User: The target is a chondroitin polymerase from Bacteroidota: MTASLIIATYNWPRALKLVLESALKQTVLPDEILIADDGSTSETKNLVEEFQQKTSLPIHHIWHEDDGFRLSEIRNKSIKAAKSDYIIQVDGDTVLHPDFVKNHLHLAETNTFLSGSRVLLSEEVSKIAEQEILIKFSPFSKGIKNRFNATYLPLLNVFRKPKNEPLEKLIFQVRGCNMSFWKKDLLEVNGYNEDIRGWGREDSEIALRLLKKGVGFKKIKNAAIQYHLHHKEAPKNQLPFNDQLLNEAKKMKAFTTRNGIEKL

The starting binder is a nanobody: EVQLVESGGGVVQPGGSLRLSCAASGFTFSPKNMSWVRQAPGKGPEWVSSIGSYGYLTLYADSVKGRFTISRDNSKNTLYLQMNSLRPEDTALYYCAKESSNRERGFDYSSQGTLVTVSS

Predicted structure:
Amino acid sequence: MTASLIIATYNWPRALKLVLESALKQTVLPDEILIADDGSTSETKNLVEEFQQKTSLPIHHIWHEDDGFRLSEIRNKSIKAAKSDYIIQVDGDTVLHPDFVKNHLHLAETNTFLSGSRVLLSEEVSKIAEQEILIKFSPFSKGIKNRFNATYLPLLNVFRKPKNEPLEKLIFQVRGCNMSFWKKDLLEVNGYNEDIRGWGREDSEIALRLLKKGVGFKKIKNAAIQYHLHHKEAPKNQLPFNDQLLNEAKKMKAFTTRNGIEKL
Amino acid sequence: EVQLVESGGGVVQPGGSLRLSCAASGFTFSPKNMSWVRQAPGKGPEWVSSIGSYGYLTLYADSVKGRFTISRDNSKNTLYLQMNSLRPEDTALYYCAKESSNRERGFDYSSQGTLVTVSS
């Protein structure tokens, strides 16, 4: 199976540098990297170009104009451009454990999508990581909360089955910064709903539609570890609209969105 | 370049109705979430209502639920607010607002607004 790593970013090249450094040091490399860039300035482009020259691994810069928080749109453009069978999705501020890609591929199952968790770094540790290009962390590092979640125990997942819970609960257990999917399954639901703009619910909404289609959801613990750099939270003023879009998707019989990868 | 021009305000008796319009230009209207905000004399801005990109999603402040209806016509790049059963406390300068192109802001507002006065 082939894998595309999609990294979402917006105007934080110092964080993106750490994520790209960690991606190039994976024990199992993806077949390509796509930078889903939600309208960053040229500093980000210059960084991506530096990495493109540094490695033979294909790195594609998928960019659109800076016009608000349009994560759903840029992810769809990147999914459409991806050439691999399997999509691994992360944010541009989540530094990857060396086995991150390996764990997603090893735990992949037909007709199933995955979500892992994240380890939150303190502001102090995040600043040090950016300054010193630090991409290695341990559960005993200072500035890490809930150290057991940072503990690497991949065998705990060998017998995990897709969750059998109500849809209303499952859709809030995903983390958009740590998910993986079969590209075929994403295309069959027409990708992300691009009516979702601003922070929140894009991950829950696509998860809802995948579950409606009959794709199973499996949560990964103590594997596919990522370290989330501290950052200022995005404005949440669009969240009530996004909640209503999610509620409308719950009521519909269809599992595709009209405003997705294809405009229907 | 971006323009939001409100109209339809006026003086009306309590219990009356008004329909506000907001003509939009200088941006792609249909994908943007739109809102009405009002500012009563001597008070800060108050959010009134919001509508999603294709009209499916509508939200209202508790103070206006059941009396006001927000709508949009994407073919005319126009936002509307139908205000029924008006009360003196609805007296305010009404602004339309668009979803901001700047991720650090929620909405961008017009500078002018349209005045609604409800008095007996």
């Amino acid at each position: 199976m082939t894998a595309s790593l999609i990294i979402a970013t917006y105007n934080w090249p110092r964080a993106l540098k750490l994520v790209l450094e960690s991606a190039l040091k994976q024990t199992v490399l993806p077949d390509e990297i796509l930078i889903a860039d939600d309208g960053s300035t040229s500093e980000t482009k210059n960084l991506v170009e530096e990495f493109q020259q540094k490695t033979s691994l294909p790195i594609h810069h998928i960019w659109h104009e800076d016009d608000g928080f349009r994560l759903s749109e840029i992810r769809n453009k990147s999914i459409k451009a991806a050439k691999s069978d399997y999509i691994i999705q992360v944010d541009g501020d989540t530094v990857l454990h060396p086995d991150f890609v390996k764990n997603h591929l090893h735990l992949a199952e037909t007709n199933t999508f995955l979500s892992g968790s994240r380890v939150l770094l303190s502001e102090e540790v995040s600043k040090i990581a950016e300054q010193e290009i630090l991409i290695k962390f341990s559960p005993f590092s200072k500035g890490i909360k809930n150290r057991f979640n940072a503990t690497y125990l991949p065998l705990l997942n060998v017998f995990r089955k897709p969750k059998n819970e109500p849809l209303e609960k499952l859709i809030f257990q995903v983390r958009g910064c740590n998910m993986s999917f079969w590209k075929k399954d994403l295309l069959e639901v027409n990708g992300y709903n691009e009516d979702i703009r601003g922070w929140g619910r894009e991950d829950s909404e696509i998860a809802l539609r995948l579950l409606k289609k009959g794709v199973g959801f499996k949560k990964i613990k103590n594997a596919a570890i990522q370290y989330h750099l501290h950052h200022k939270e995005a404005p949440k003023n669009q969240l009530p609209f996004n909640d209503q879009l999610l509620n409308e998707a719950k009521k519909m019989k269809a599992f595709t969105t009209r405003n997705g990868i294809e405009k229907l | 370049e971006v323009q939001l021009v409100e109209s339809g305000g006026g003086v009306v008796q309590p219990g009356g109705s008004l329909r506000l319009s907001c003509a939009a230009s200088g941006f792609t209207f249909s994908p943007k979430n739109m809102s009405w905000v009002r500012q009563a004399p001597g008070k800060g801005p108050e959010w009134v209502s919001s509508i999603g990109s294709y009209g499916y999603l509508t939200l209202y402040a508790d103070s206006v639920k059941g009396r006001f209806t927000i709508s949009r016509d994407n073919s005319k790049n126009t936002l509307y607010l139908q205000m029924n059963s008006l009360r003196p406390e609805d007296t305010a300068l009404y602004y339309c607002a668009k979803e901001s192109s700047n991720r650090e802001r929620g909405f961008d507002y017009s500078s002018q607004g349209t005045l609604v006065t409800v008095s007996s």

How does it sit?

Expert: All structures and outcomes here are computed from models of the complex, not measured. Numbering runs sequentially along each chain, not by an antibody scheme.

The binder's Lys32, Glu99 and Arg103 form salt bridges with target loop residues Asp67, Arg197 and Asp38, respectively. Its Asn33, Ser50 and Leu59 gather around Phe241 on a target helix.

User: What does tryptophan in place of Glu99 do?

Expert: Glu99 lies against target Arg197 and pairs with its charge. The mutation is predicted to be deleterious. No reliable pose emerges, but losing the charge pair is a plausible cause.

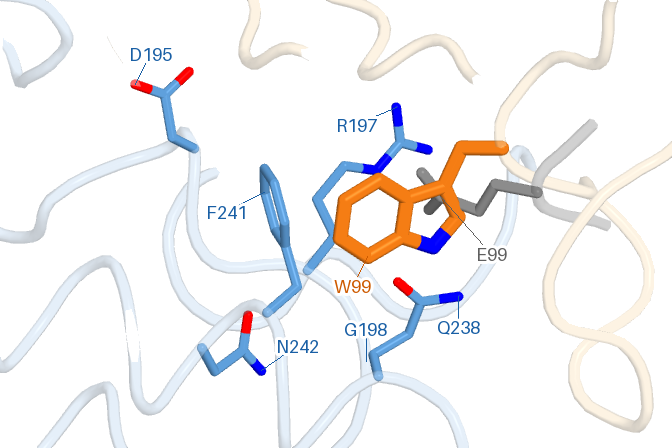
Tryptophan (orange) in place of Glu99 (gray), with target residues in blue, including Arg197 and Phe241. Only one of the repeated predictions is pictured each time, with dashes for its possible hydrogen bonds; only those that persist from model to model count as bonds in the text.

User: And phenylalanine in place of Gly106?

Expert: Gly106 only grazes target Asn237 and Gln238. This change is predicted to be beneficial, and the variant becomes the parent, the design that subsequent mutations build on. The ring rests against target Gln238 and Phe241, probably covering surface that glycine leaves bare. Binder Arg103 also gains a hydrogen bond to the target's Gly68 backbone.

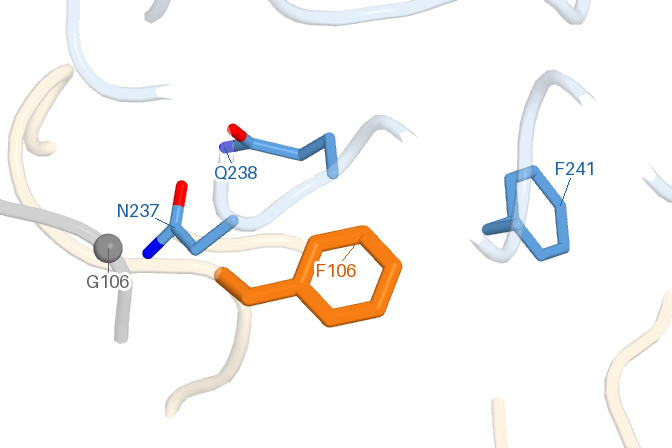
Phenylalanine in place of Gly106, with target Asn237, Gln238 and Phe241.

User: Tyrosine in place of Ser100?

Expert: Ser100 makes faint contact with target Gly68. Tyrosine is predicted to be strongly deleterious. Without a dependable pose, contacts cannot explain why, though the binder loop may lack room for a ring.

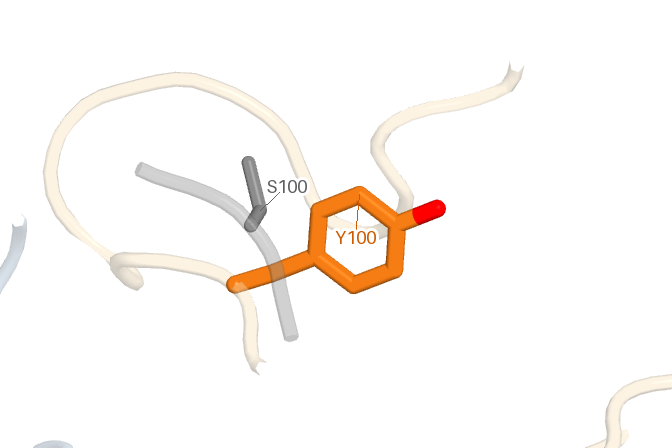
Tyrosine in place of Ser100, with no target residue near enough to draw.

User: What about phenylalanine in place of Arg103?

Expert: Arg103 nestles against target Tyr10, Gly68 and Phe69, bonding to the Gly68 backbone and pairing with Asp38. The swap is predicted to be strongly deleterious. The binder's placement is uncertain, but phenylalanine can supply neither polar interaction, which may account for the drop.

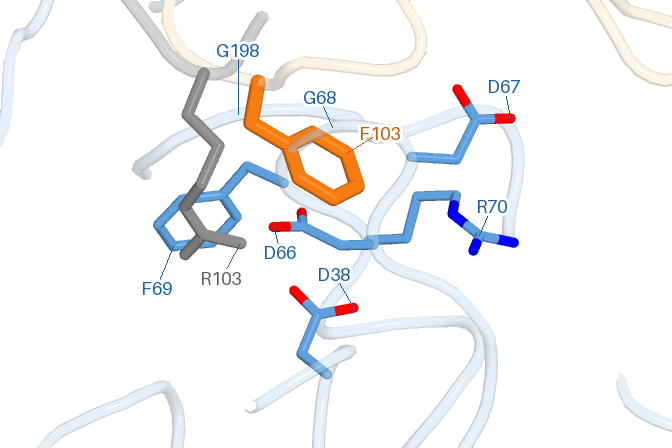
Phenylalanine in place of Arg103, overlaid on the parent's pose, with target Asp38, Gly68 and Phe69.

User: How does a round with threonine in place of Gly52 go?

Expert: Gly52 scarcely reaches target Asp195. Threonine is predicted to be strongly beneficial and joins Phe106 in the parent. It sits against Asp195 and hydrogen-bonds to it, suggesting that a small hydroxyl-bearing side chain suits this carboxylate. Elsewhere, binder Leu59 meets target Glu248 and the binder's Glu104 backbone bonds to target Asn237, while binder Leu57 leaves target Leu245.

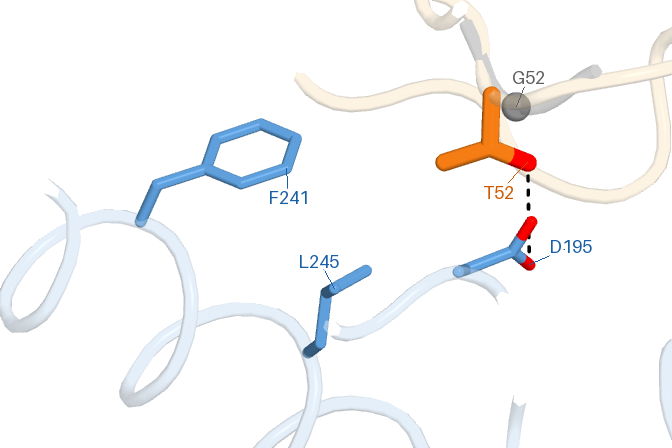
Threonine in place of Gly52, with target Asp195, Phe241 and Leu245.

User: Histidine in place of Arg103?

Expert: In this parent, Arg103 touches target Tyr10, Gly68 and Phe69 and holds Asp38 by both charge and backbone. Histidine is predicted to be deleterious. It touches all four and hydrogen-bonds to target Asp66 and the Gly68 backbone, but that apparently cannot replace the salt bridge. The hydrogen bonds from binder Thr52 and Glu104 also disappear.

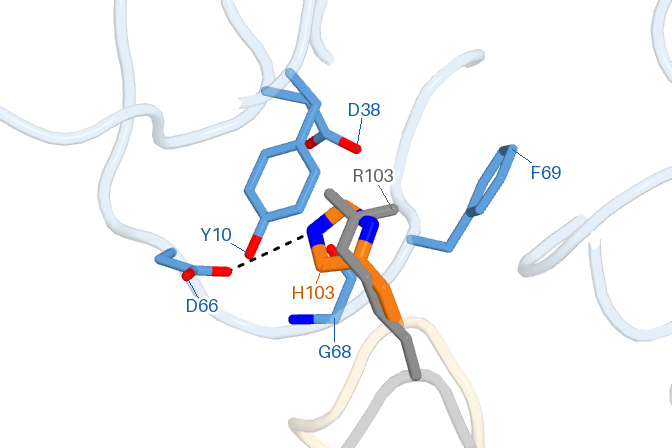
Histidine in place of Arg103, with target Tyr10, Asp38, Asp66, Gly68 and Phe69.

User: And threonine in place of Arg103?

Expert: Arginine again spans target Tyr10, Gly68, Phe69 and Asp38. This mutation is predicted to be strongly deleterious. It yields no trustworthy pose; a short, uncharged side chain probably cannot cover the aromatic rings and reach the acid.

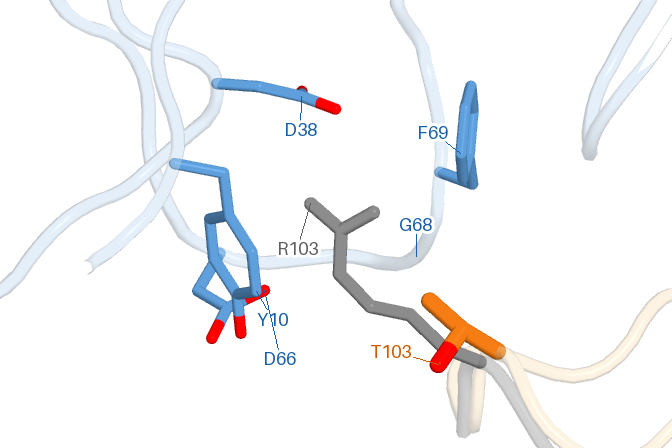
Threonine in place of Arg103, with target Tyr10, Asp38 and Phe69.

User: What happens with leucine in place of Tyr56?

Expert: Tyr56 leans on target Arg258 and Asn259 and hydrogen-bonds to the Leu264 backbone. The effect is predicted to be deleterious. Leucine retains only Arg258, and binder Thr52 and Ser53 lose hydrogen bonds to target Asp195 and Asn259, respectively. Tyrosine's ring and hydroxyl may steady this whole binder loop.

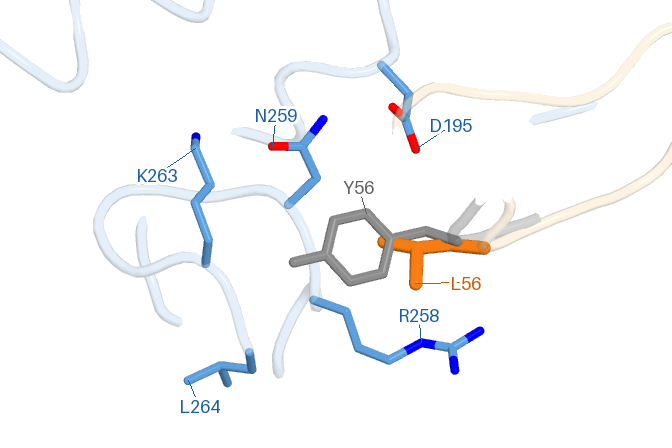
Leucine in place of Tyr56, with target Arg258, Asn259 and Leu264.

User: Glycine in place of Lys32?

Expert: Lys32 forms a salt bridge with target Asp67. Removing its side chain is predicted to be deleterious. Glycine merely brushes target Arg197. Binder Phe29 picks up target Glu65 and Asp67, but binder Pro31 and Thr52 lose hydrogen bonds, and binder Trp47 parts from target Gln244. Both the missing charge and a looser loop could contribute.

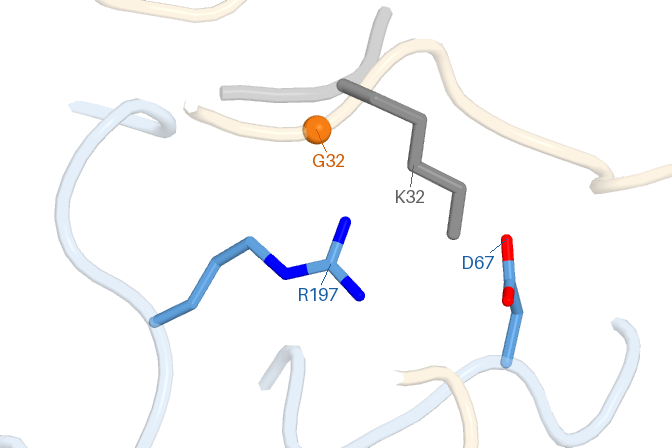
Glycine in place of Lys32, with target Asp67 and Arg197.

User: How about leucine in place of Phe106?

Expert: Phe106 covers target Gln238 and Phe241. Leucine is predicted to be neutral, so the parent keeps phenylalanine. The new side chain settles against target Asn237 and Gln238, suggesting that nonpolar bulk matters more here than aromaticity.

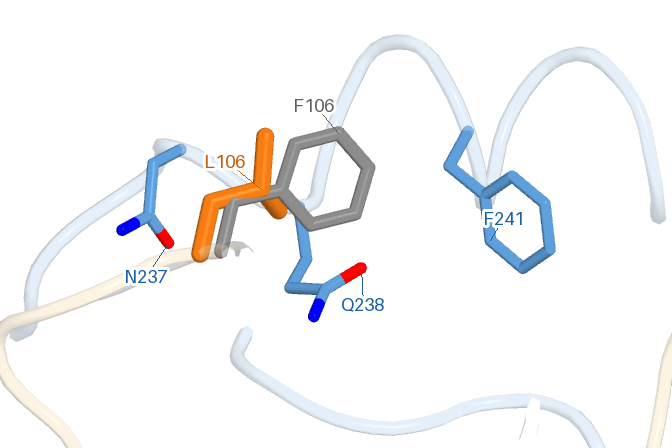
Leucine in place of Phe106, with target Asn237, Gln238 and Phe241.

User: Tryptophan in place of Arg103?

Expert: Arg103 pairs with target Asp38 while lying along Tyr10, Gly68 and Phe69. The replacement is predicted to be strongly deleterious. Tryptophan keeps the latter three and adds target Ala234 and Pro235, but loses Asp38, and binder Glu104 loses its backbone bond. Broader contact seems a poor substitute for the charge pair.

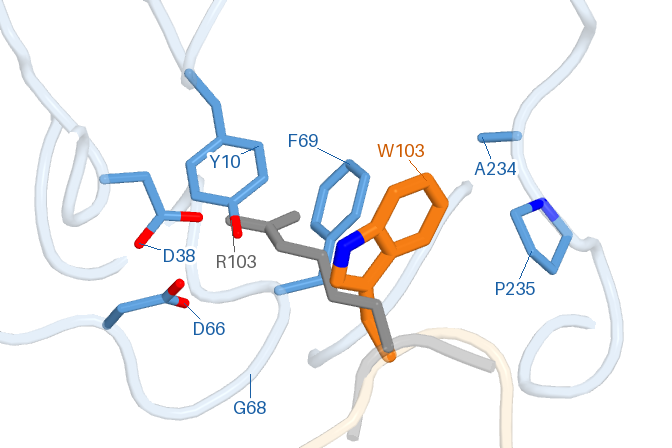
Tryptophan in place of Arg103, with target Tyr10, Asp38, Phe69, Ala234 and Pro235.

User: What does a round with glutamine in place of Glu99 show?

Expert: Glu99 makes its salt bridge with target Arg197. Glutamine is predicted to be deleterious. It still touches Arg197 and hydrogen-bonds to it, and binder Leu57 gains contact with target Glu248. Since the shape hardly changes, the negative charge is probably what counts.

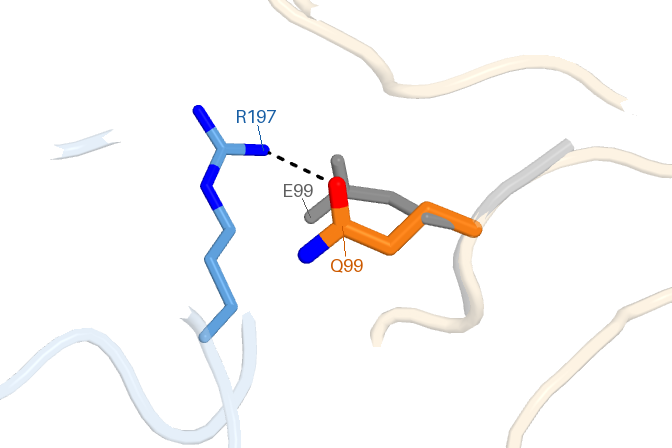
Glutamine in place of Glu99, with target Arg197.

User: Aspartate in place of Ser101?

Expert: Ser101 touches and hydrogen-bonds to target Asp67, and bonds backbone to backbone with target Gly68. This mutation is predicted to be strongly deleterious. Those bonds vanish and the new carboxylate lies close to Asp67, so repulsion between like charges is the likely cause.

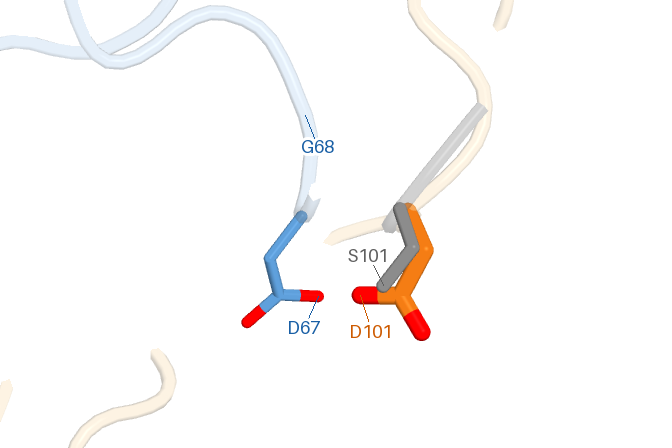
Aspartate in place of Ser101, with target Asp67 and Gly68.

User: And arginine in place of Ser101?

Expert: Serine has the same links to target Asp67 and Gly68. Arginine is predicted to be neutral, and serine stays. The arginine forms a salt bridge with Asp67 and bonds to the target's Asp66 backbone, but the Gly68 bond is lost, perhaps making an even trade.

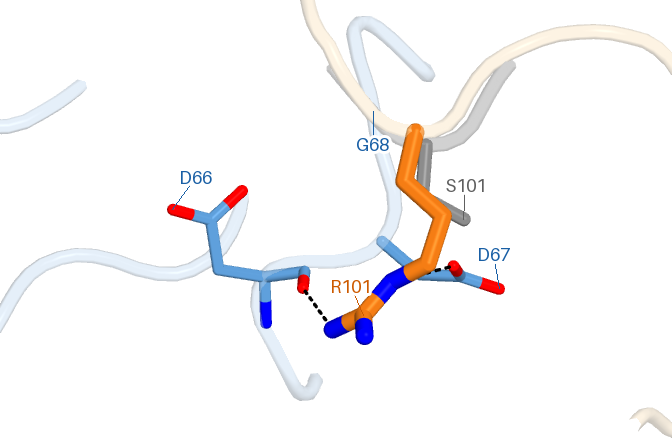
Arginine in place of Ser101, with target Asp66, Asp67 and Gly68.

User: Isoleucine in place of Asn33?

Expert: In the current parent, Asn33 hydrogen-bonds to the backbone of target Asp195. The mutation is predicted to be beneficial and is kept. Isoleucine fits against target Arg197 and Phe241. This packing apparently outweighs losing both that bond and the one from binder Ser53 to target Asn259.

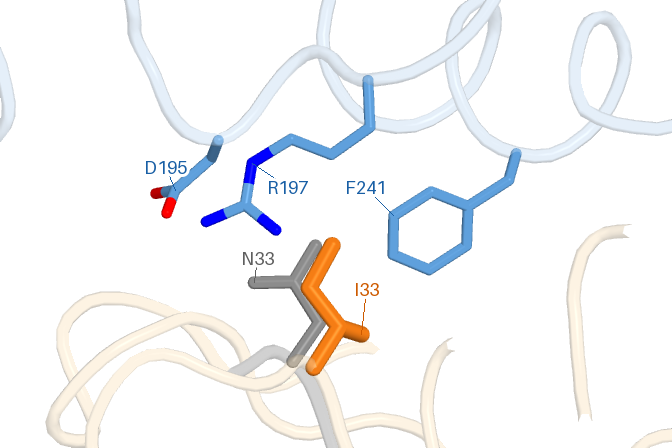
Isoleucine in place of Asn33, with target Asp195, Arg197 and Phe241.

User: Which design ranks best overall?

Expert: The one carrying Ile33, Thr52 and Phe106, a combination predicted to be strongly beneficial relative to the start, with a confidently modelled interface: EVQLVESGGGVVQPGGSLRLSCAASGFTFSPKIMSWVRQAPGKGPEWVSSITSYGYLTLYADSVKGRFTISRDNSKNTLYLQMNSLRPEDTALYYCAKESSNRERFFDYSSQGTLVTVSS

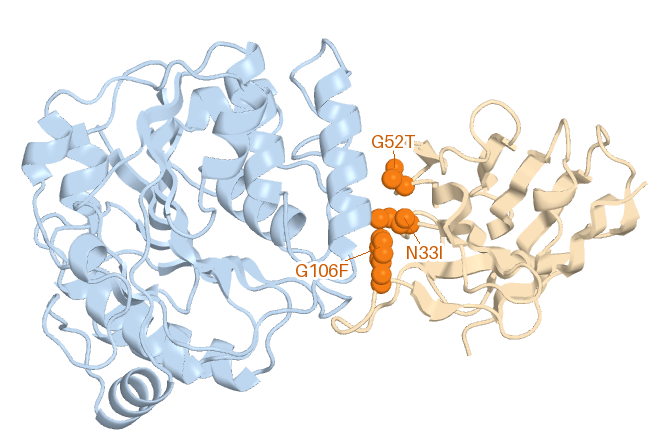
The final complex, with the target pale blue, the binder pale orange and side chains that differ from the start as orange spheres.

User: What does this target want from a binder?

Expert: The predictions favor matched charges along the target's loops: binder Arg103 against Asp38, Glu99 against Arg197 and Lys32 against Asp67. They also favor hydrogen bonding from threonine at binder position 52 to target Asp195, and from tyrosine at 56 to the target's Leu264 backbone. Serine or arginine serves at 101.

Around target Gln238 and Phe241, they favor nonpolar bulk: isoleucine at binder position 33, and phenylalanine or leucine at 106. They argue against an acid at 101, tyrosine at 100, and giving up any of the three salt bridges, even for a side chain that touches more of the target.